Scientist: The target is a PH domain-containing protein from Intramacronucleata, possibly one domain of it: MIMKEGWIFKRSRYLQQWKKRYAVLTKDHLLTFREKGTYINPTEAIKMDVCSTVKSSDDEINKEFSFKLDIAGTTFFFYAESYEEKEGWIGALGRSMIKPSIMIDEAFDNEYM

The starting binder is a nanobody, numbered sequentially along its chain: QVKLQESGGGLVQPGGSLRLSCASSVPISDLSYMGWYRQAPGKQRELVAGILVKELENYADSVKGRFTISRDDAKNTVFLQMNSLTTEDTAVYYCNANTLRRDGNVSYWGQGTQVTVSS

Modelled complex:
Amino acid sequence: MIMKEGWIFKRSRYLQQWKKRYAVLTKDHLLTFREKGTYINPTEAIKMDVCSTVKSSDDEINKEFSFKLDIAGTTFFFYAESYEEKEGWIGALGRSMIKPSIMIDEAFDNEYM
Amino acid sequence: QVKLQESGGGLVQPGGSLRLSCASSVPISDLSYMGWYRQAPGKQRELVAGILVKELENYADSVKGRFTISRDDAKNTVFLQMNSLTTEDTAVYYCNANTLRRDGNVSYWGQGTQVTVSS
């Protein structure tokens, strides 16, 4: 099931060049492709359960509508075509990183009336 | 190092069905992509169906609605259910698997299984 998809720009790790990618967020993965609609030969397949943070990065890397996705030892940078798309991506990615067991634990800890 | 073994090919009449299997020597949960390609005599190998990260399926236009790809992680096996077969489906069918590593895709192929659709 696809949670969000669309064109974004992804920064290459070595040369720090922006590359246009078709991004597809599923329940468990953020996938990027050179082409829309084929779903083969991804350029990245990032498992969401190993991601720690997603944040705006406009000021950090001086790039409008940018955001970053942190994984242990690696940071991926992206930018969208608009503020609305950027915020949509941050929200969708953030929701994919939330685990239901954390919410259950907070409910049990709040036993006071 | 990944070995793929196809099975289930054979001779079938038009309108019939076959189910191809592809067994993997490693857990298929470790493979980002598994798919089926086919090659008819005198033609180039073409994509038939694929499944990426067990969530995203794709099909060649010529097989949509007739073929279904599926996977069984417990058996380390990917299946291709082929229904409403025609003579145009006659080909050698190859299983393919890819792993996406930090340095790029690594691709593995089986030896192929013959599917022949004829009266």

Where is the site?

Colleague: It includes the target's strand residues Lys10 to Ser12, Leu31, Phe33 and Thr43 to Ala45, with loop residues such as Thr26 to Asp28, Arg34 and Thr38 to Pro42. The starting nanobody has no reliable placement on the target. All structures and binding effects here are inferred by computation, not observed.

Scientist: Would you classify N58I+N105S, in CDR2 and CDR3, as affinity-enhancing, affinity-reducing or neutral?

Colleague: Affinity-reducing, by prediction. Two amides give way to a hydrophobic branch and a small hydroxyl. Neither version settles into a dependable pose, so contacts cannot explain the drop, and the starting design stays.

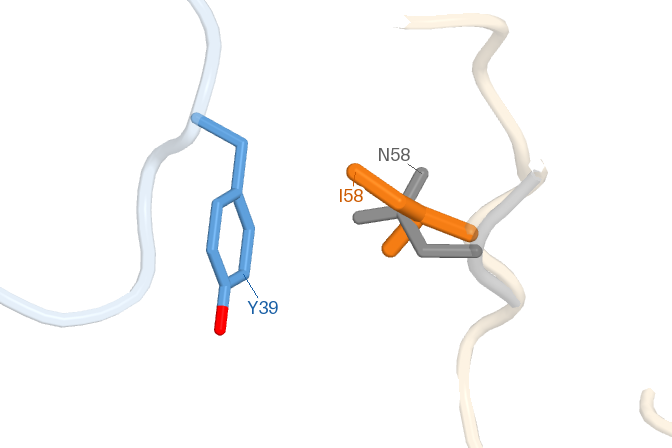
N58I near target Tyr39, with the old binder laid onto the new pose; in close-ups the old side chain is gray, the new one orange and target residues blue. Here and below, any dashes link polar atoms that lie close in one sampled model; the discussion ignores those that don't recur across predictions.

Scientist: In which direction does S107N, in CDR3, move binding?

Colleague: Predicted binding hardly moves. Asparagine offers more hydrogen-bonding options than serine, but finds no lasting partner on the target here. The change is left behind.

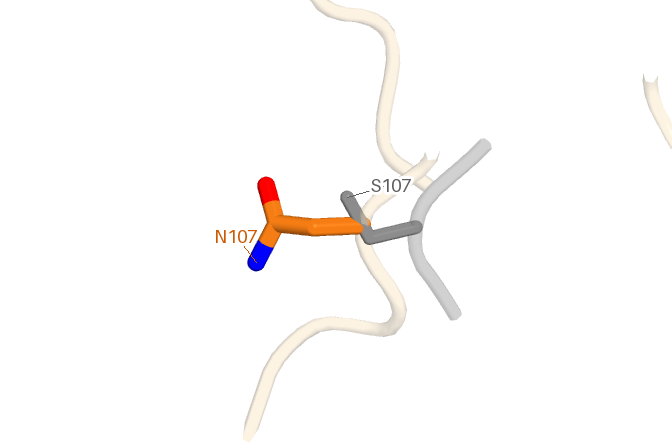
S107N, with no target residue close enough to draw.

Scientist: Does L100H, also in CDR3, push affinity up or down?

Colleague: Down, in the prediction. Histidine puts a polar ring in place of an aliphatic side chain, but with the placement uncertain before and after, I can't point to a lost contact. Leucine stays.

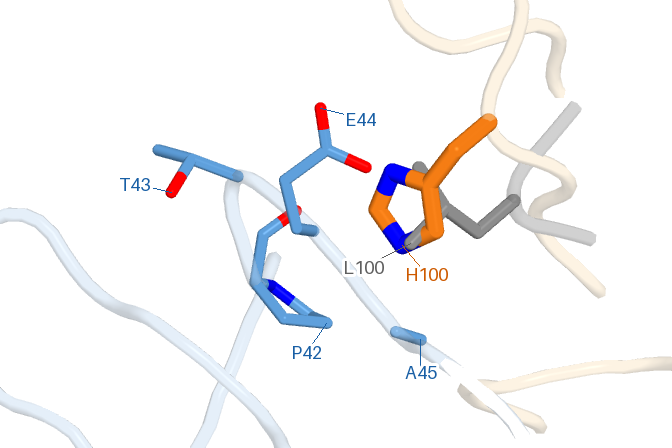
L100H with target Pro42, Thr43, Glu44 and Ala45.

Scientist: What is the expected affinity change for N58Q alone?

Colleague: An expected increase, making this the best design so far. The binder now has a credible pose, in which its Gln58 hydrogen-bonds to the backbone of target Tyr39. Glutamine keeps the amide and adds one carbon, so the extra reach may be what helps.

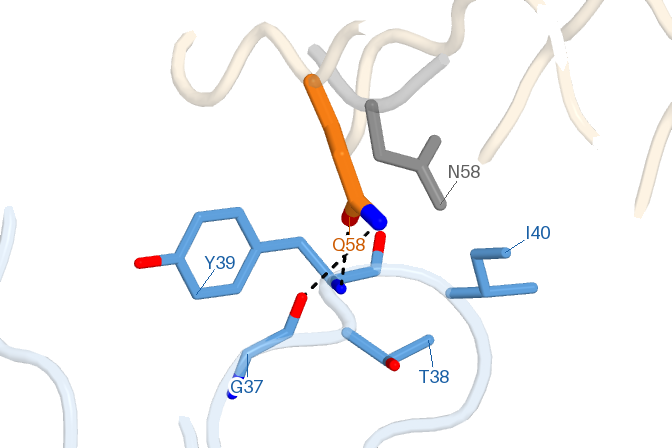
N58Q with target Gly37, Thr38, Tyr39 and Ile40.

Scientist: Building on that, how would you classify L52Y in CDR2?

Colleague: As strongly affinity-reducing in the model. The binder's Leu52 nestles against target Leu31, Phe33, Tyr39 and Pro42, a largely hydrophobic patch. With tyrosine, the complex loses its defined pose. The long, rigid ring probably cannot fit where leucine does.

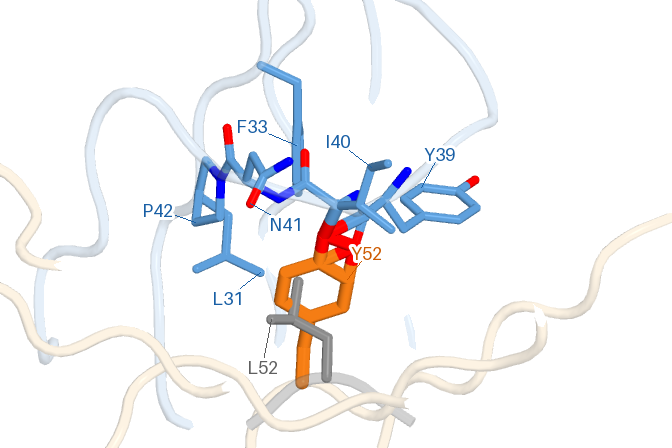
L52Y with target Leu31, Phe33 and Tyr39 to Pro42.

Scientist: And which way does binding go with L52K?

Colleague: Sharply downward, as predicted, and again no reliable pose remains. Lysine is flexible, but it would bring a charge among those same nonpolar groups, likely without a partner to compensate for shedding water. Leu52 is retained.

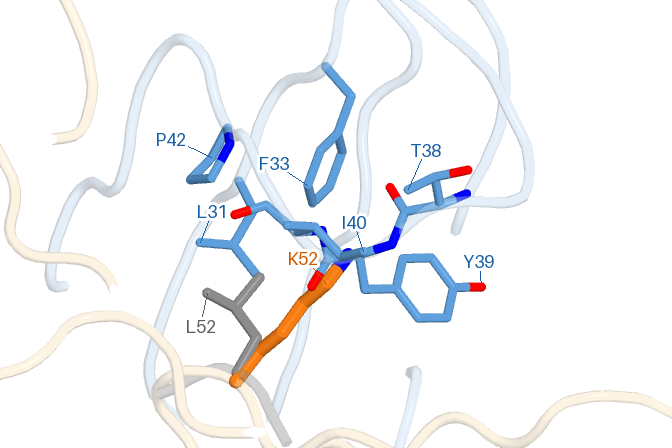
L52K laid onto the earlier design's pose, with target Leu31, Phe33, Thr38, Tyr39, Ile40 and Pro42.

Scientist: What's your opinion of E57I in CDR2, up or down?

Colleague: Predicted affinity goes up, and the change is carried forward. The binder's Glu57 only grazes target Tyr39, and isoleucine makes no consistent contact, so the contacts don't explain the gain. Removing a charge or favoring an extended backbone might contribute.

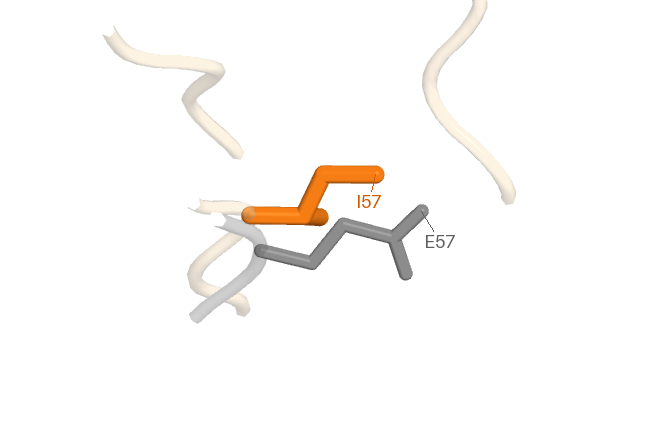
E57I, with no target residue near enough to be shown.

Scientist: What should we expect from N105S by itself?

Colleague: A decrease in computed affinity, so asparagine stays for now. The binder's Asn105 rests against target Asn41 and hydrogen-bonds to the Pro42 backbone, while serine holds neither contact in this candidate. Binder Asn98 also loses its hydrogen bond to Asn41, and binder Leu100 leaves Thr43 and Glu44. That suggests a wider loosening of CDR3 in this setting.

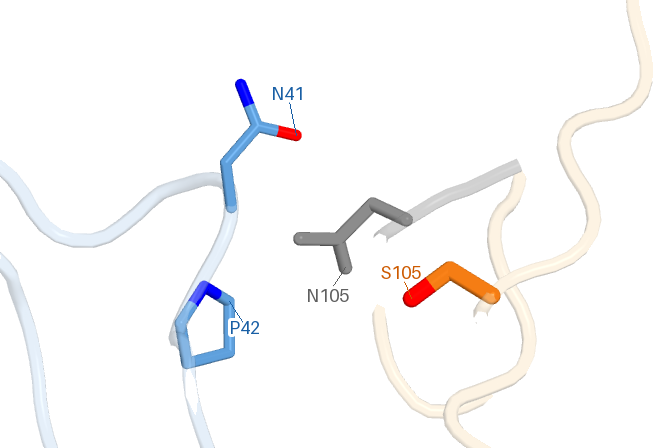
N105S with target Asn41 and Pro42.

Scientist: How do you classify L100I+D103E+G104D+N105S, all in CDR3?

Colleague: Affinity-enhancing, according to the prediction, and all four enter the best design so far. The binder's Ile100 keeps leucine's contacts with target Thr43, Glu44 and Ala45 and adds Pro42. Binder Asp103 only brushes target Tyr14, whereas the longer Glu103 forms a salt bridge with Lys10, lies against Ser12 and Arg13, and hydrogen-bonds to the Arg13 backbone, although it comes near the like-charged Glu44. Binder Asp104 forms a salt bridge with target Arg34, where glycine has no stable contact.

Scientist: And the serine?

Colleague: Here Ser105 makes the same contacts as asparagine, so its behavior seems to depend on its neighbors. Elsewhere, binder Gln58 gains contact with target Tyr39 and a bond to the Thr38 backbone, and binder Asn98 bonds to the Ile40 backbone. Binder Leu47 loses target Ile40, while Val53 and Leu56 lose target Leu31. Pairing acids with the target's basic residues is a plausible benefit, but no single change can take the credit.

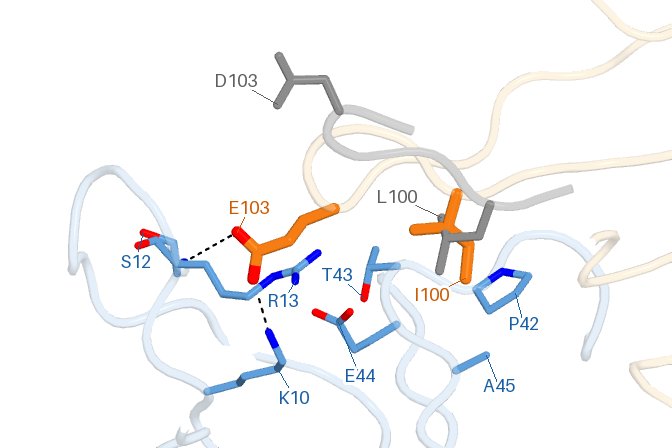
L100I and D103E with target Lys10, Ser12, Arg13 and Pro42 to Ala45.

Scientist: In which direction does L52E+I100E take binding?

Colleague: Steeply downward in the model, so both are dropped. Binder Leu52 covers the hydrophobic patch and Ile100 lies along target Pro42 to Ala45; with two glutamates, no trustworthy pose survives. One charge would face nonpolar groups and the other would approach target Glu44. Either could be responsible.

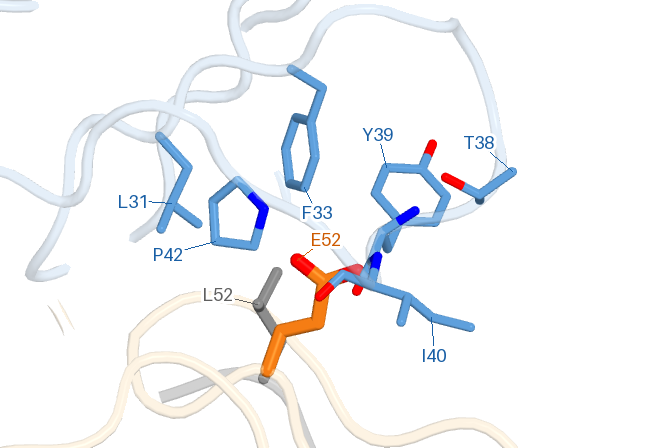
L52E laid onto the earlier design's pose, with target Leu31, Phe33, Thr38, Tyr39, Ile40 and Pro42.

Scientist: Does S32V, in CDR1, raise or lower affinity?

Colleague: It raises predicted affinity and is kept. The binder's Ser32 just skims target Pro42, while valine packs against it, and its methyl groups plausibly suit proline's nonpolar ring better than a hydroxyl does. Binder Val53 also regains target Leu31, though Gln58 loses its packing with Tyr39 and Asn98 its bond to the Ile40 backbone.

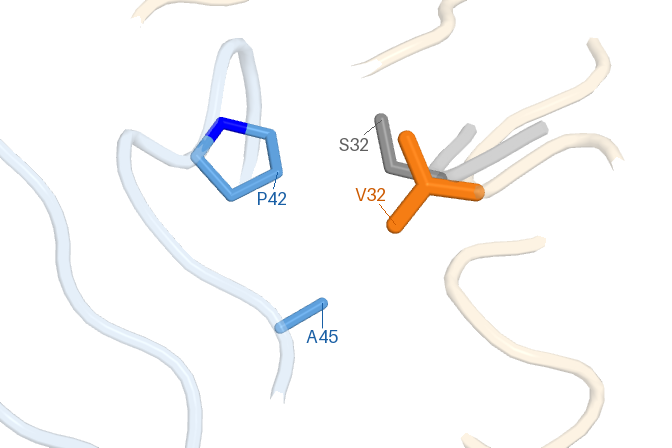
S32V with target Pro42 and Ala45.

Scientist: What affinity change is expected for L56F+Q58L in CDR2?

Colleague: A predicted decrease, and neither is adopted. Binder Leu56 touches target Thr26, and phenylalanine extends that to Ile2, Leu31 and Tyr39. But binder Leu58 trades glutamine's bond to the Thr38 backbone for packing against Tyr39. Binder Glu55 also loses its bonds to the backbones of target Lys27 and Asp28, and its packing with Asp28. The added nonpolar contact apparently doesn't repay the lost hydrogen bonds, though I can't separate the two changes.

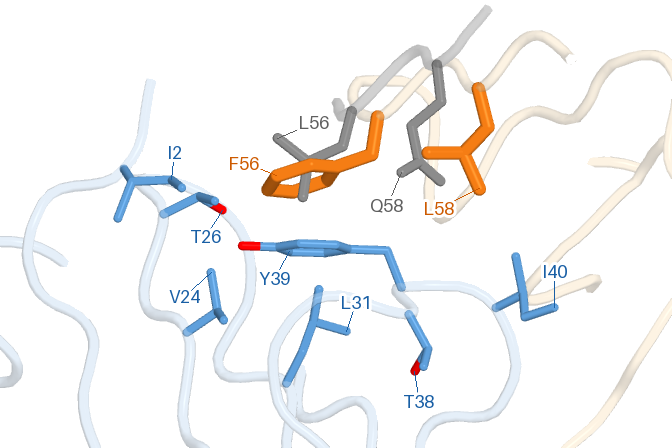
L56F and Q58L with target Ile2, Val24, Thr26, Leu31, Thr38, Tyr39 and Ile40.

Scientist: How would you class N98A+S107N in CDR3?

Colleague: Affinity-enhancing, as computed, giving a new best design so far. Target Asn41 switches partners: binder Ala98 gives up asparagine's hydrogen bond to it, and binder Asn107 forms one where serine scarcely reaches. S107N alone is neutral in the starting design, so it may need the room alanine leaves, or the other changes now in place. Alanine could also help in its own right.

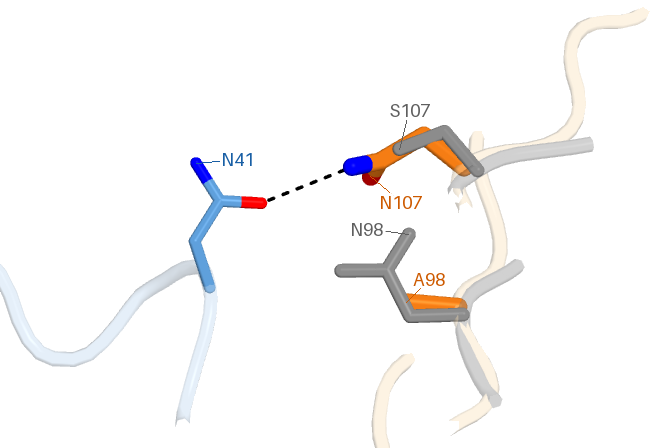
S107N and N98A with target Asn41.

Scientist: Which way does binding shift with L52I?

Colleague: Downward, by prediction, so leucine stays. Binder Ile52 still meets target Leu31 and Tyr39 but loses Phe33 and Pro42, while binder Glu55 gains contact with Thr26. Isoleucine is the same size as leucine but branches nearer the backbone, which suggests this patch selects for shape as well as hydrophobicity.

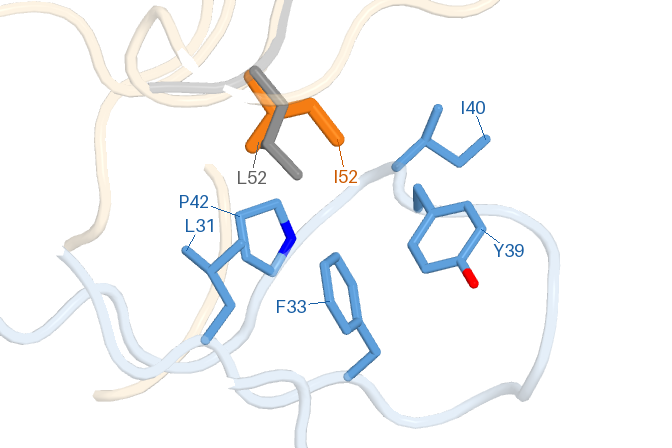
L52I with target Leu31, Phe33, Tyr39, Ile40 and Pro42.

Scientist: Would you say L56E sends affinity up or down?

Colleague: Modelled affinity goes down, and the change is set aside. Binder Glu56 gives up leucine's contact with target Thr26, instead hydrogen-bonding to the Met1 backbone and lying against Ile2 and Tyr39. Placing a charge beside those largely nonpolar side chains may cost more than the new bond returns.

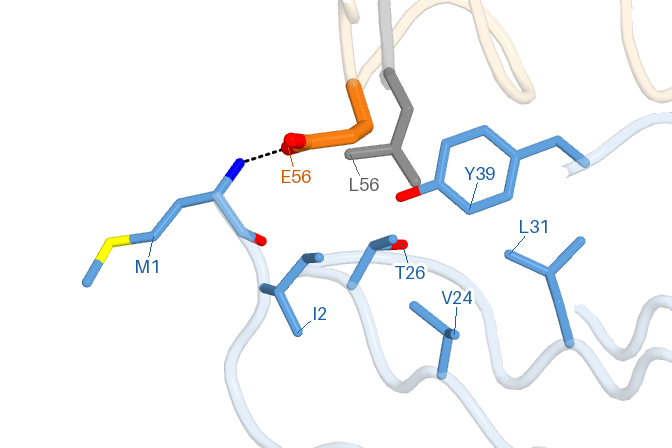
L56E with target Met1, Ile2, Val24, Thr26, Leu31 and Tyr39.

Scientist: What is the expected effect of I100G?

Colleague: A large decrease in predicted affinity. Glycine removes the binder side chain that spans target Pro42 to Ala45, and the pose becomes uncertain. Lost packing and a floppier CDR3 could both contribute, so isoleucine remains.

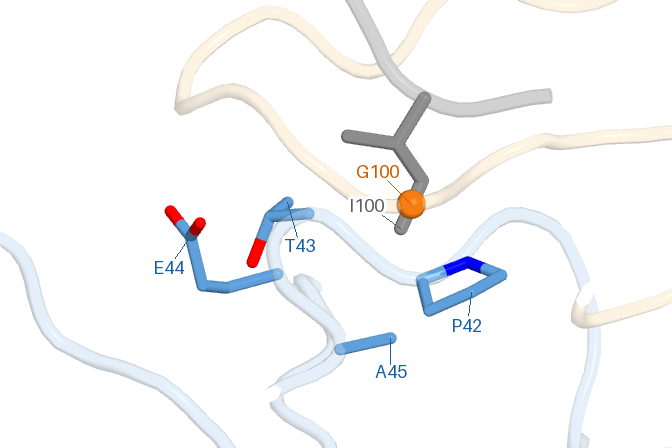
I100G with target Pro42, Thr43, Glu44 and Ala45.

Scientist: Which design is best overall?

Colleague: The one carrying S32V+E57I+N58Q+N98A+L100I+D103E+G104D+N105S+S107N. It is predicted to bind far better than the start, with a confidently modelled interface. Its sequence is: QVKLQESGGGLVQPGGSLRLSCASSVPISDLVYMGWYRQAPGKQRELVAGILVKELIQYADSVKGRFTISRDDAKNTVFLQMNSLTTEDTAVYYCNAATIRREDSVNYWGQGTQVTVSS

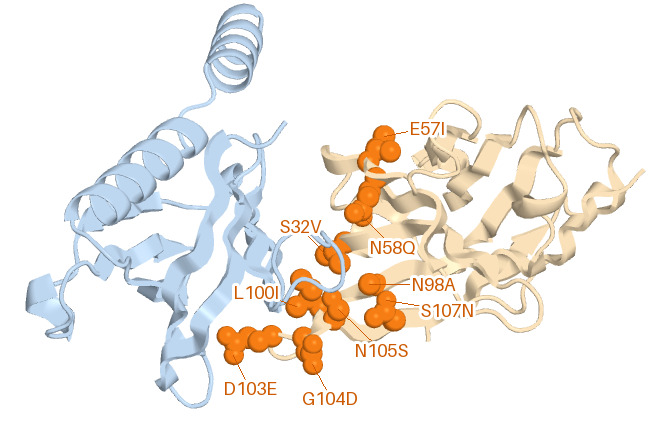
The whole final complex, with the target pale blue, the binder pale orange and side chains that differ from the start as orange spheres.

Scientist: So what does this target want from a binder?

Colleague: The predictions favor two aliphatic anchors: binder Leu52 against target Leu31, Phe33, Tyr39 and Pro42, and binder Ile100 along Pro42 to Ala45. Around them, binder Tyr33 covers target Ile40, Val53 meets His29 and Leu31, and Leu56 meets Thr26. Valine is favored at binder position 32, though its Pro42 contact is not a steady feature of the final model, as is isoleucine at 57, for unclear reasons.

Polar side chains complete the predicted interface. Binder Glu55 hydrogen-bonds to target Thr26, His29 and the Lys27 and Asp28 backbones, despite Asp28's like charge. Binder Gln58 bonds to the Thr38 backbone, Ser105 to the Pro42 backbone and Asn107 to Asn41, with alanine at 98. The binder's acids Glu103 and Asp104 pair with target Lys10 and Arg34. These CDR3 choices are supported only as combinations.

The predictions argue against a charge, a tyrosine ring or even isoleucine's branching at binder position 52, glycine or histidine at 100, glutamate at 56, and trading CDR2's hydrogen bonds for extra hydrophobic contact.